# Editing a minibinder against a DUF2147 domain-containing protein

The target was a DUF2147 domain-containing protein from Alphaproteobacteria.

Target sequence: MQSIAQLPLRATCAALLMLLVHSRPASSQVLDGIWLFADRVAVEVFECSGLVCGRIVWLLRPRTPAGQPDVDRLNPDPTLRQRPLCGLTIIWGLQPDGAGHWSNGRLYDPQDGDTYDVTAERIAPDRISARVYRGVPLFGRTEILIRDPQLSFDGRC

Starting binder sequence: MKKISLEEFDKKMIEYYKEFAKENPGLSQEELGSEFLIELFRRFVLGGEMSAENFLEHLRFFFKNYADEANRKLFEKEKPYFYRKLKEQ

In silico complex, binder last:
Amino acid sequence: MQSIAQLPLRATCAALLMLLVHSRPASSQVLDGIWLFADRVAVEVFECSGLVCGRIVWLLRPRTPAGQPDVDRLNPDPTLRQRPLCGLTIIWGLQPDGAGHWSNGRLYDPQDGDTYDVTAERIAPDRISARVYRGVPLFGRTEILIRDPQLSFDGRC
Amino acid sequence: MKKISLEEFDKKMIEYYKEFAKENPGLSQEELGSEFLIELFRRFVLGGEMSAENFLEHLRFFFKNYADEANRKLFEKEKPYFYRKLKEQ
Repeated sequence: MQSIAQLPLRATCAALLMLLVHSRPASSQVLDGIWLFADRVAVEVFECSGLVCGRIVWLLRPRTPAGQPDVDRLNPDPTLRQRPLCGLTIIWGLQPDGAGHWSNGRLYDPQDGDTYDVTAERIAPDRISARVYRGVPLFGRTEILIRDPQLSFDGRC
Repeated sequence: MKKISLEEFDKKMIEYYKEFAKENPGLSQEELGSEFLIELFRRFVLGGEMSAENFLEHLRFFFKNYADEANRKLFEKEKPYFYRKLKEQ
């Protein structure tokens, strides 16, 4: 049985992964701050009731061509359609689940009026990878959020 | 051949994901995708809940309609693994 020679290699790889997890720095464990999505939207991430939330604090285009504030017009609840996008909490419920990872989050997307599941992983000091999905992460999309301390969000919200 | 509806498959898949994520904190998004796909096969097919044919039929539906391109490629890469495991049964 020559397949036995392959088992020690797999066990070695698993042990190496466990050793790498032990050395991760603690600073990768927070999401708080302002993060830019797609050069169009800045989201302020903050603590809310022991969880993690995010609200819109900057929009590239905060107003319609007619000069009115952009509103949540695609919301499935007609009573919410006039609320401004600026200041809107669109991410909530995220909880830390170890080593730079957050899960159980919800994301409301005003562009289609739908609410999604979201998980987040801090993949670098200045980058979050957010998985936005329905039901399970296999069926979704990945969005990258960027922090650059040299960028200024002038309060267009 | 054992079959479950697409609706029941969807509900169980979500339930299994919640359990899997709790048992595996800190997996990267890439690791979560590939590891969970193998876990689904283990739970549904090796666990005797549905036939492999019904499982692949439902997975193809979800990957076609709801997955991004990266995960569609992941599914194509993992298909040979599922066929090998089926033949081992």

Every structure and every effect on binding described here was computed, not measured.

Trial 1. Compared with the starting design, which served as the first reference, the L27W variant was predicted to be a much weaker binder. The binder's Leu27 sat in a loop and had no lasting contact with the target. With tryptophan there, the complex could not be modelled reliably, a result the contacts did not explain.

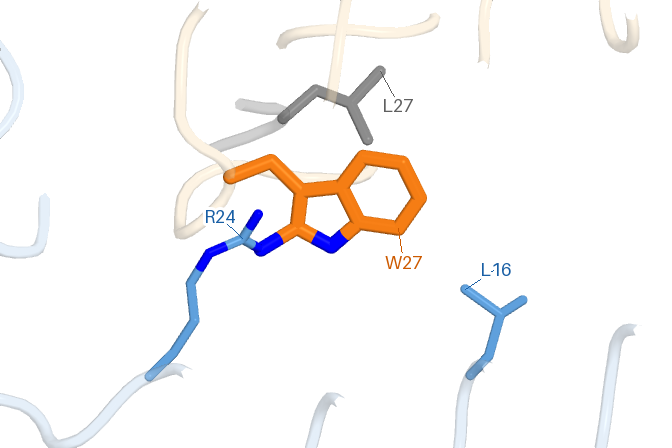
The L27W edit with target Leu16 and Arg24; close-ups show the old side chain in gray, the new one in orange and target residues in blue. These views use one predicted model apiece and draw its polar contacts as dashes; the discussion ignores those that don't recur across predictions.

Trial 2. Y17L+A67Q was expected to leave the binder far less able to bind. Tyr17, in binder helix 1, had rested against target Val136 and Pro137, while the binder's loop residue Ala67 grazed target Leu138, Phe139 and Gly140. No dependable binding arrangement emerged. Either the loss of the aromatic ring or crowding by glutamine could have been responsible.

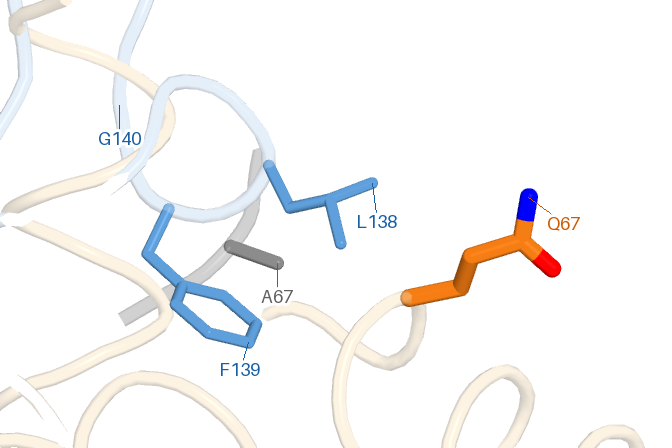
A67Q near target Leu138, Phe139 and Gly140, with the variant superimposed on the reference pose.

Trial 3. With L40F, the binder was predicted to hold the target much more loosely. Leu40, in binder helix 2, had only brushed target Leu138, and the variant could not be placed with confidence. A rigid phenyl ring may not have fitted the space that leucine occupied.

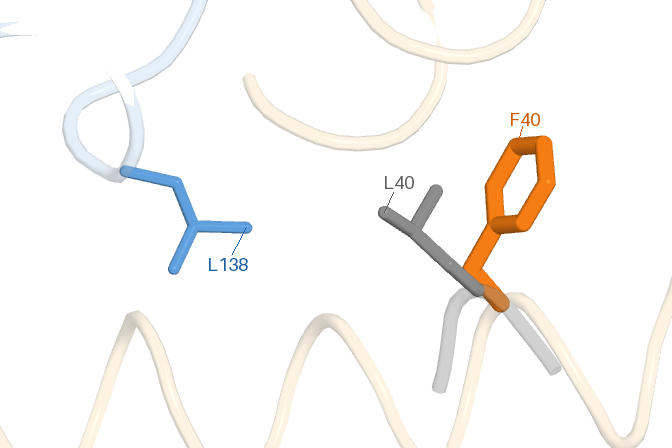
L40F near target Leu138, with the variant superimposed on the reference pose.

Trial 4. D10E+Q29R was predicted to give a much stronger binder and became the reference. In binder helix 1, Asp10 had made no consistent contact, but Glu10, one carbon longer, reached target Arg134 and formed a salt bridge. In helix 2, Arg29 kept Gln29's contact with target Arg131 and added Pro137, although it brought two positive charges close together. The binder's Phe62 also met Arg134, and its Tyr66 gained a hydrogen bond to that arginine and a contact with target Tyr116. This network around Arg134 plausibly explained the gain, but neither edit was tried alone.

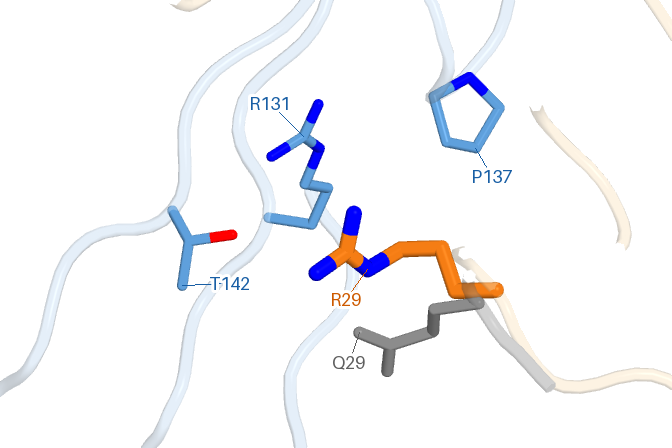
Q29R with target Arg131, Pro137 and Thr142, the old binder superimposed on the new pose.

Trial 5. L59E was expected to reduce the binder's ability to bind sharply. Leu59, in binder helix 3, had lain against target Phe139, which the glutamate scarcely reached. A carboxylate is costly to remove from water, and it was probably a poor neighbor for this hydrophobic ring.

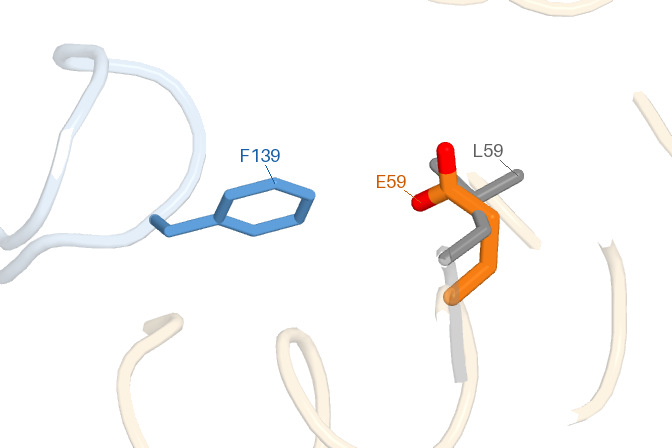
L59E beside target Phe139.

Trial 6. Once F63K+D68E was introduced, predicted binding became far looser. Phe63, in binder helix 3, had covered target Leu138 and Phe139. The binder's loop residue Asp68 had formed a salt bridge with target Arg131 and a backbone-to-backbone hydrogen bond with Gly140, while lying against Gly140 and Arg141. The variant had no trustworthy pose. Lysine put a charge in a hydrophobic spot and glutamate lengthened a well-connected side chain, so either might have done the damage.

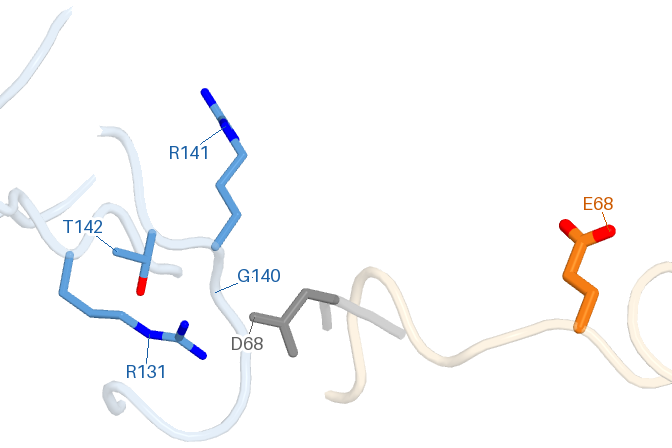
D68E near target Arg131, Gly140, Arg141 and Thr142, with the variant superimposed on the reference pose.

Trial 7. Relative to the reference, R29Y+F62W was predicted to be the weaker binder. The binder's Tyr29 removed the like-charge pairing and hydrogen-bonded to target Arg131 and Thr142, while Trp62 in helix 3 kept Phe62's contacts with target Arg134 and Phe139. Elsewhere, however, binder Glu10, Phe36 and Tyr66 lost their packing against target Arg134, Val136 and Tyr116, respectively. The new hydrogen bonds apparently did not make up for a poorer fit around them.

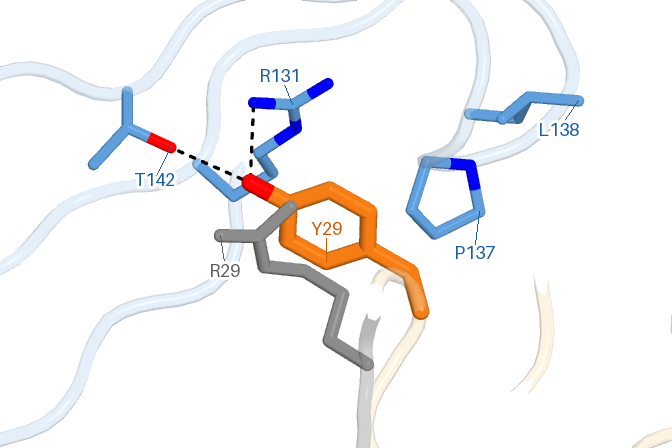
R29Y with target Arg131, Pro137, Leu138 and Thr142.

Trial 8. G33L was expected to leave the binder much less able to bind. Gly33, in binder helix 2, had made only glancing contact with target Leu138. Leucine pressed against that residue, but the binder's Arg29 lost touch with target Arg131 and Pro137, and its Phe62 with Arg134. The branched, nonpolar side chain may have gained one contact by displacing its neighbors.

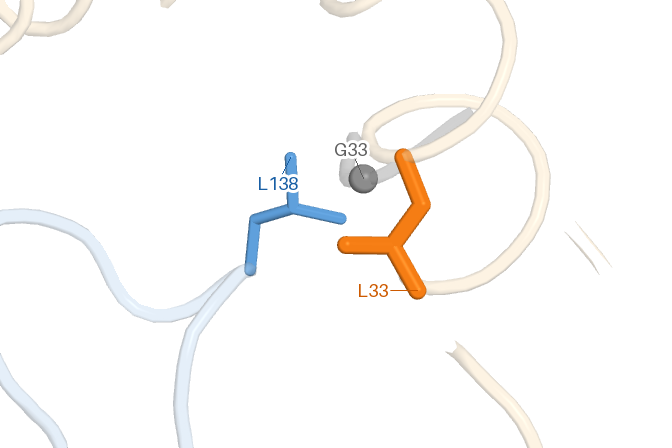
G33L beside target Leu138.

Trial 9. With Y66F+N71Q, the modelled binder held the target more loosely. In binder helix 3, Phe66 kept the ring contacts with target Tyr116, Arg134 and Phe139 and the backbone bond to Gly140, but lacked the hydroxyl that had bonded to Arg134. In helix 4, Gln71 still touched target Leu138 but lost Asn71's hydrogen bond to its backbone. Binder Arg29 and Asp68 also lost packing against target Pro137 and Gly140, respectively. Each edit removed a hydrogen bond, so both may have contributed.

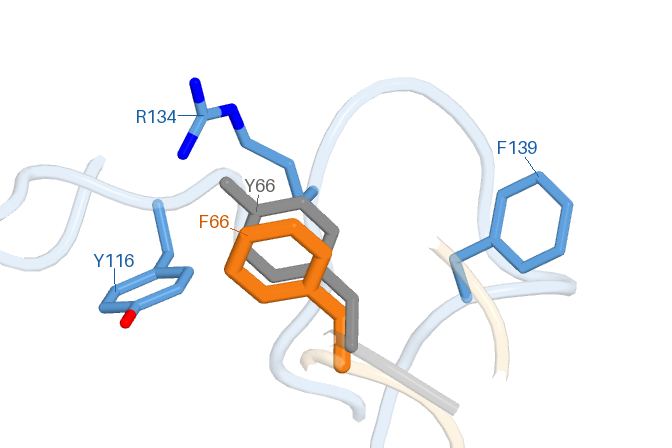
Y66F with target Tyr116, Arg134 and Phe139.

Trial 10. E10G+A67Q was predicted to be a far weaker binder than the reference, and its placement on the target was uncertain. Glycine removed the acid that had paired with target Arg134, and it also tends to destabilize helices. The binder's Ala67 had by now been nestled against target Phe139. Both variants containing Gln67 fared badly, which hinted at limited room there, though each carried another edit.

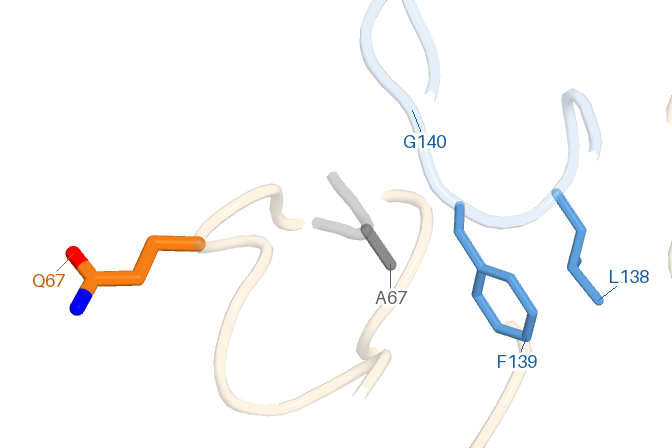
A67Q near target Leu138, Phe139 and Gly140, with this variant superimposed on the reference pose.

Trial 11. F62L+F63K was expected to impair binding severely. The binder's Leu62 retained target Phe139 but no longer met Arg134. Lys63 gave up Leu138 and only skimmed Phe139, and binder Arg29 lost its contact with target Pro137. As in trial 6, a charge at position 63 was a plausible culprit.

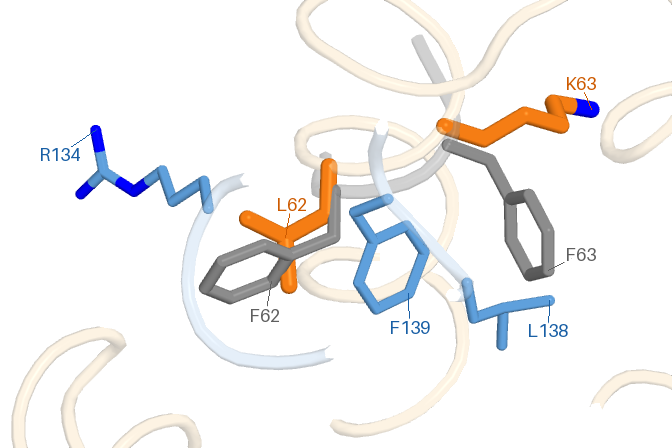
F62L+F63K with target Arg134, Leu138 and Phe139.

Trial 12. With G33N, the binder was predicted to bind more tightly, and this variant became the reference. Where glycine had hardly reached target Leu138, Asn33 both lay against it and hydrogen-bonded to its backbone, although binder Arg29 lost target Pro137. Asparagine is close to leucine in shape, so the contrast with trial 8 suggested that satisfying the target's backbone mattered more here than adding hydrophobic surface.

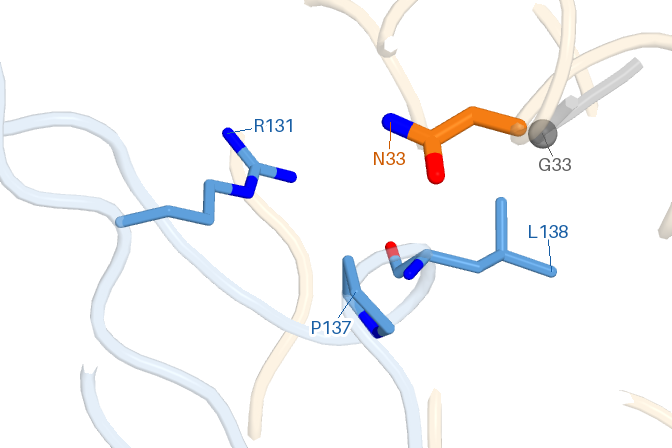
G33N with target Arg131, Pro137 and Leu138.

Trial 13. Against the new reference, N33Y+Y66Q was predicted to be a much weaker binder. The binder's Tyr33 touched target Leu138 and Phe139 but lost the backbone hydrogen bond. Gln66 surrendered Tyr66's packing and hydrogen bonds, merely grazing Leu138, Phe139 and Gly140. The pose shifted: binder Tyr17, Leu32 and Phe36 moved against Leu138, while Glu10 lost its salt bridge, Met13 left target Val136 and Tyr17 left Pro137. Extra contact with Leu138 seemed a poor substitute for the original anchors.

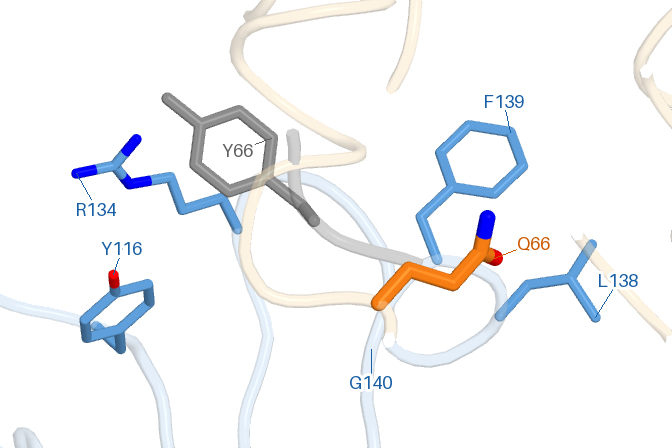
Y66Q with target Tyr116, Arg134, Leu138, Phe139 and Gly140.

Trial 14. F62L+F63L was expected to leave the binder about as able to bind, and the reference stayed. Both leucines kept contact with target Phe139, although position 62 lost Arg134 and position 63 lost Leu138. Binder Ala67 and Asp68 also lost packing against target Phe139 and Gly140, respectively. Set beside trial 11, this suggested that position 63 needed to be hydrophobic but not necessarily aromatic.

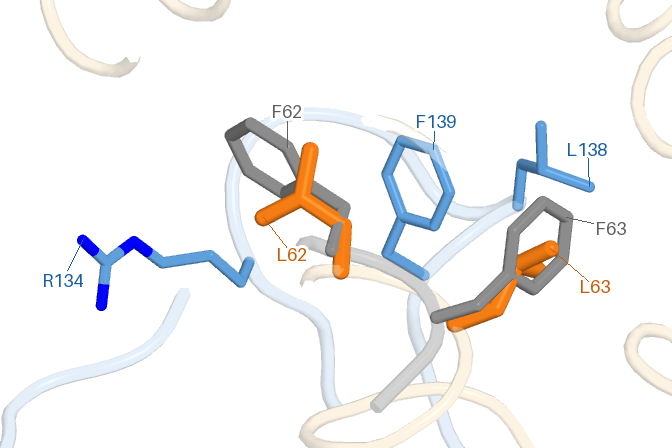
F62L+F63L with target Arg134, Leu138 and Phe139.

Trial 15. With N33G+F62L, the binder was predicted to bind much as before, and the edits were not kept. Gly33 gave up the hydrogen bond to target Leu138, Leu62 touched Phe139 but not Arg134, and binder Ala67 lost Phe139. The contacts did not explain why undoing the edit from trial 12 cost so little, so the benefit of Asn33 may have depended on its surroundings.

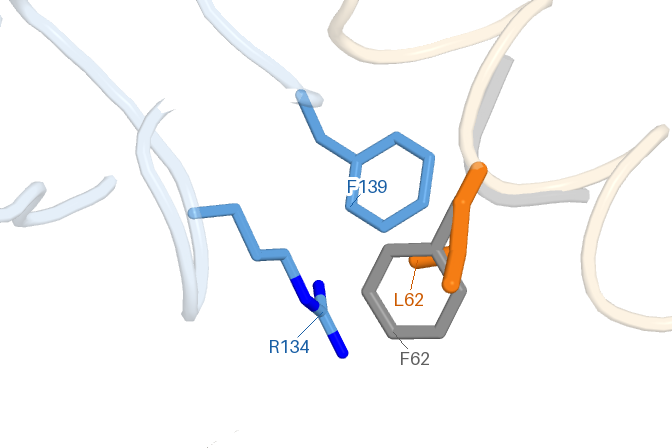
F62L with target Arg134 and Phe139.

Trial 16. R29L+N71S was predicted to be the stronger binder and became the reference. The binder's Leu29 still leaned on target Arg131, now without a competing positive charge. Ser71 preserved Asn71's contact and backbone hydrogen bond with target Leu138 and added a hydrogen bond to Arg131. Binder Asp68 also gained a hydrogen bond to the backbone of target Thr142. Relief of repulsion and the new bonds could both have helped, and their shares were not separated.

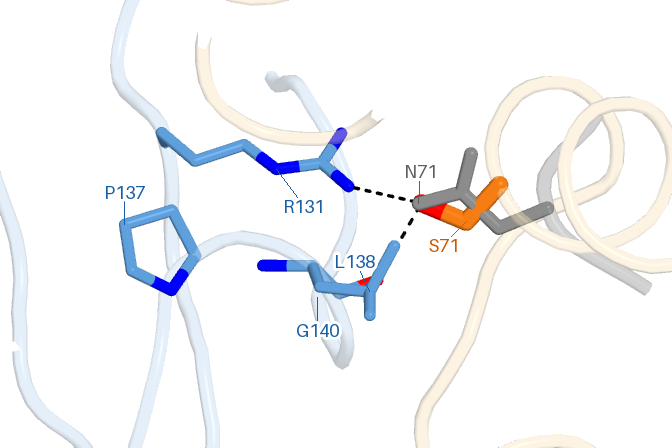
N71S with target Arg131, Pro137, Leu138 and Gly140.

Trial 17. F63L was expected to leave binding essentially unchanged and was not adopted. The binder's Leu63 lost target Leu138 but remained against Phe139. In agreement with trial 14, a smaller hydrophobic side chain appeared sufficient.

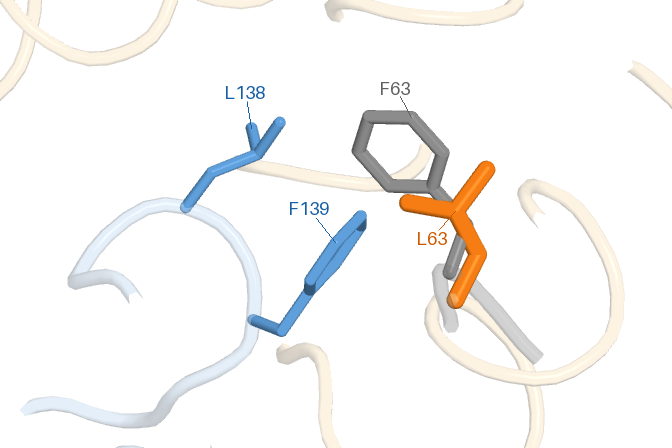
F63L with target Leu138 and Phe139.

The best design overall came from trial 16 and differed from the start by D10E+Q29L+G33N+N71S. It was predicted to bind far better than the starting design, with a confidently modelled interface.

Final binder sequence: MKKISLEEFEKKMIEYYKEFAKENPGLSLEELNSEFLIELFRRFVLGGEMSAENFLEHLRFFFKNYADEASRKLFEKEKPYFYRKLKEQ

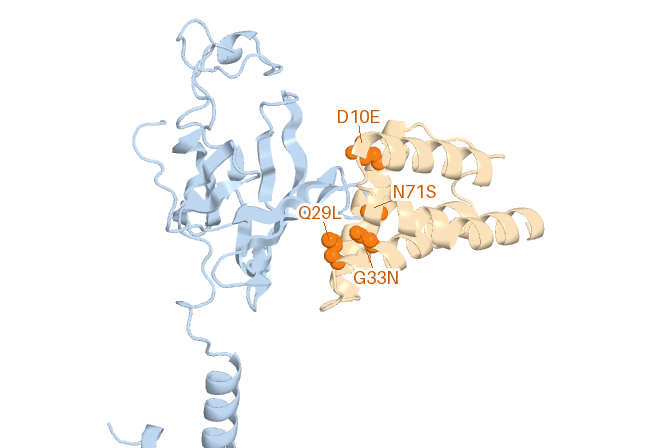
The final complex, with the target in pale blue, the binder in pale orange and side chains that differ from the start as orange spheres.

The predictions favored a binder that surrounded the target's loop from Gly135 to Phe139 with nonpolar side chains. Binder Met13, Ile14, Tyr17 and Phe36 covered Gly135 to Pro137, Leu37 met Leu138, and Leu59, Phe62, Phe63, Tyr66 and Ala67 enclosed Phe139. Phenylalanine and leucine both served at positions 62 and 63.

Around that core, the predictions favored polar partners for the target's arginines and exposed backbone. Glu10 and the hydroxyl of Tyr66 engaged target Arg134, while Asp68 and Ser71 engaged Arg131, with uncharged Leu29 alongside. Compact polar residues at binder positions 33 and 71 bonded to the backbone of Leu138, and Tyr66 and Asp68 paired backbone to backbone with target Gly140. Several of these preferences rested on paired edits and were therefore less certain.

The predictions argued most clearly against charge beside target Phe139, at binder position 59 and probably 63, and against tryptophan at 27, leucine at 33 and phenylalanine at 40. More tentatively, they disfavored enlarging Ala67 or giving up the contacts of Glu10, Tyr17 and Tyr66. Added contact tended to be favored only when the surrounding network stayed largely intact.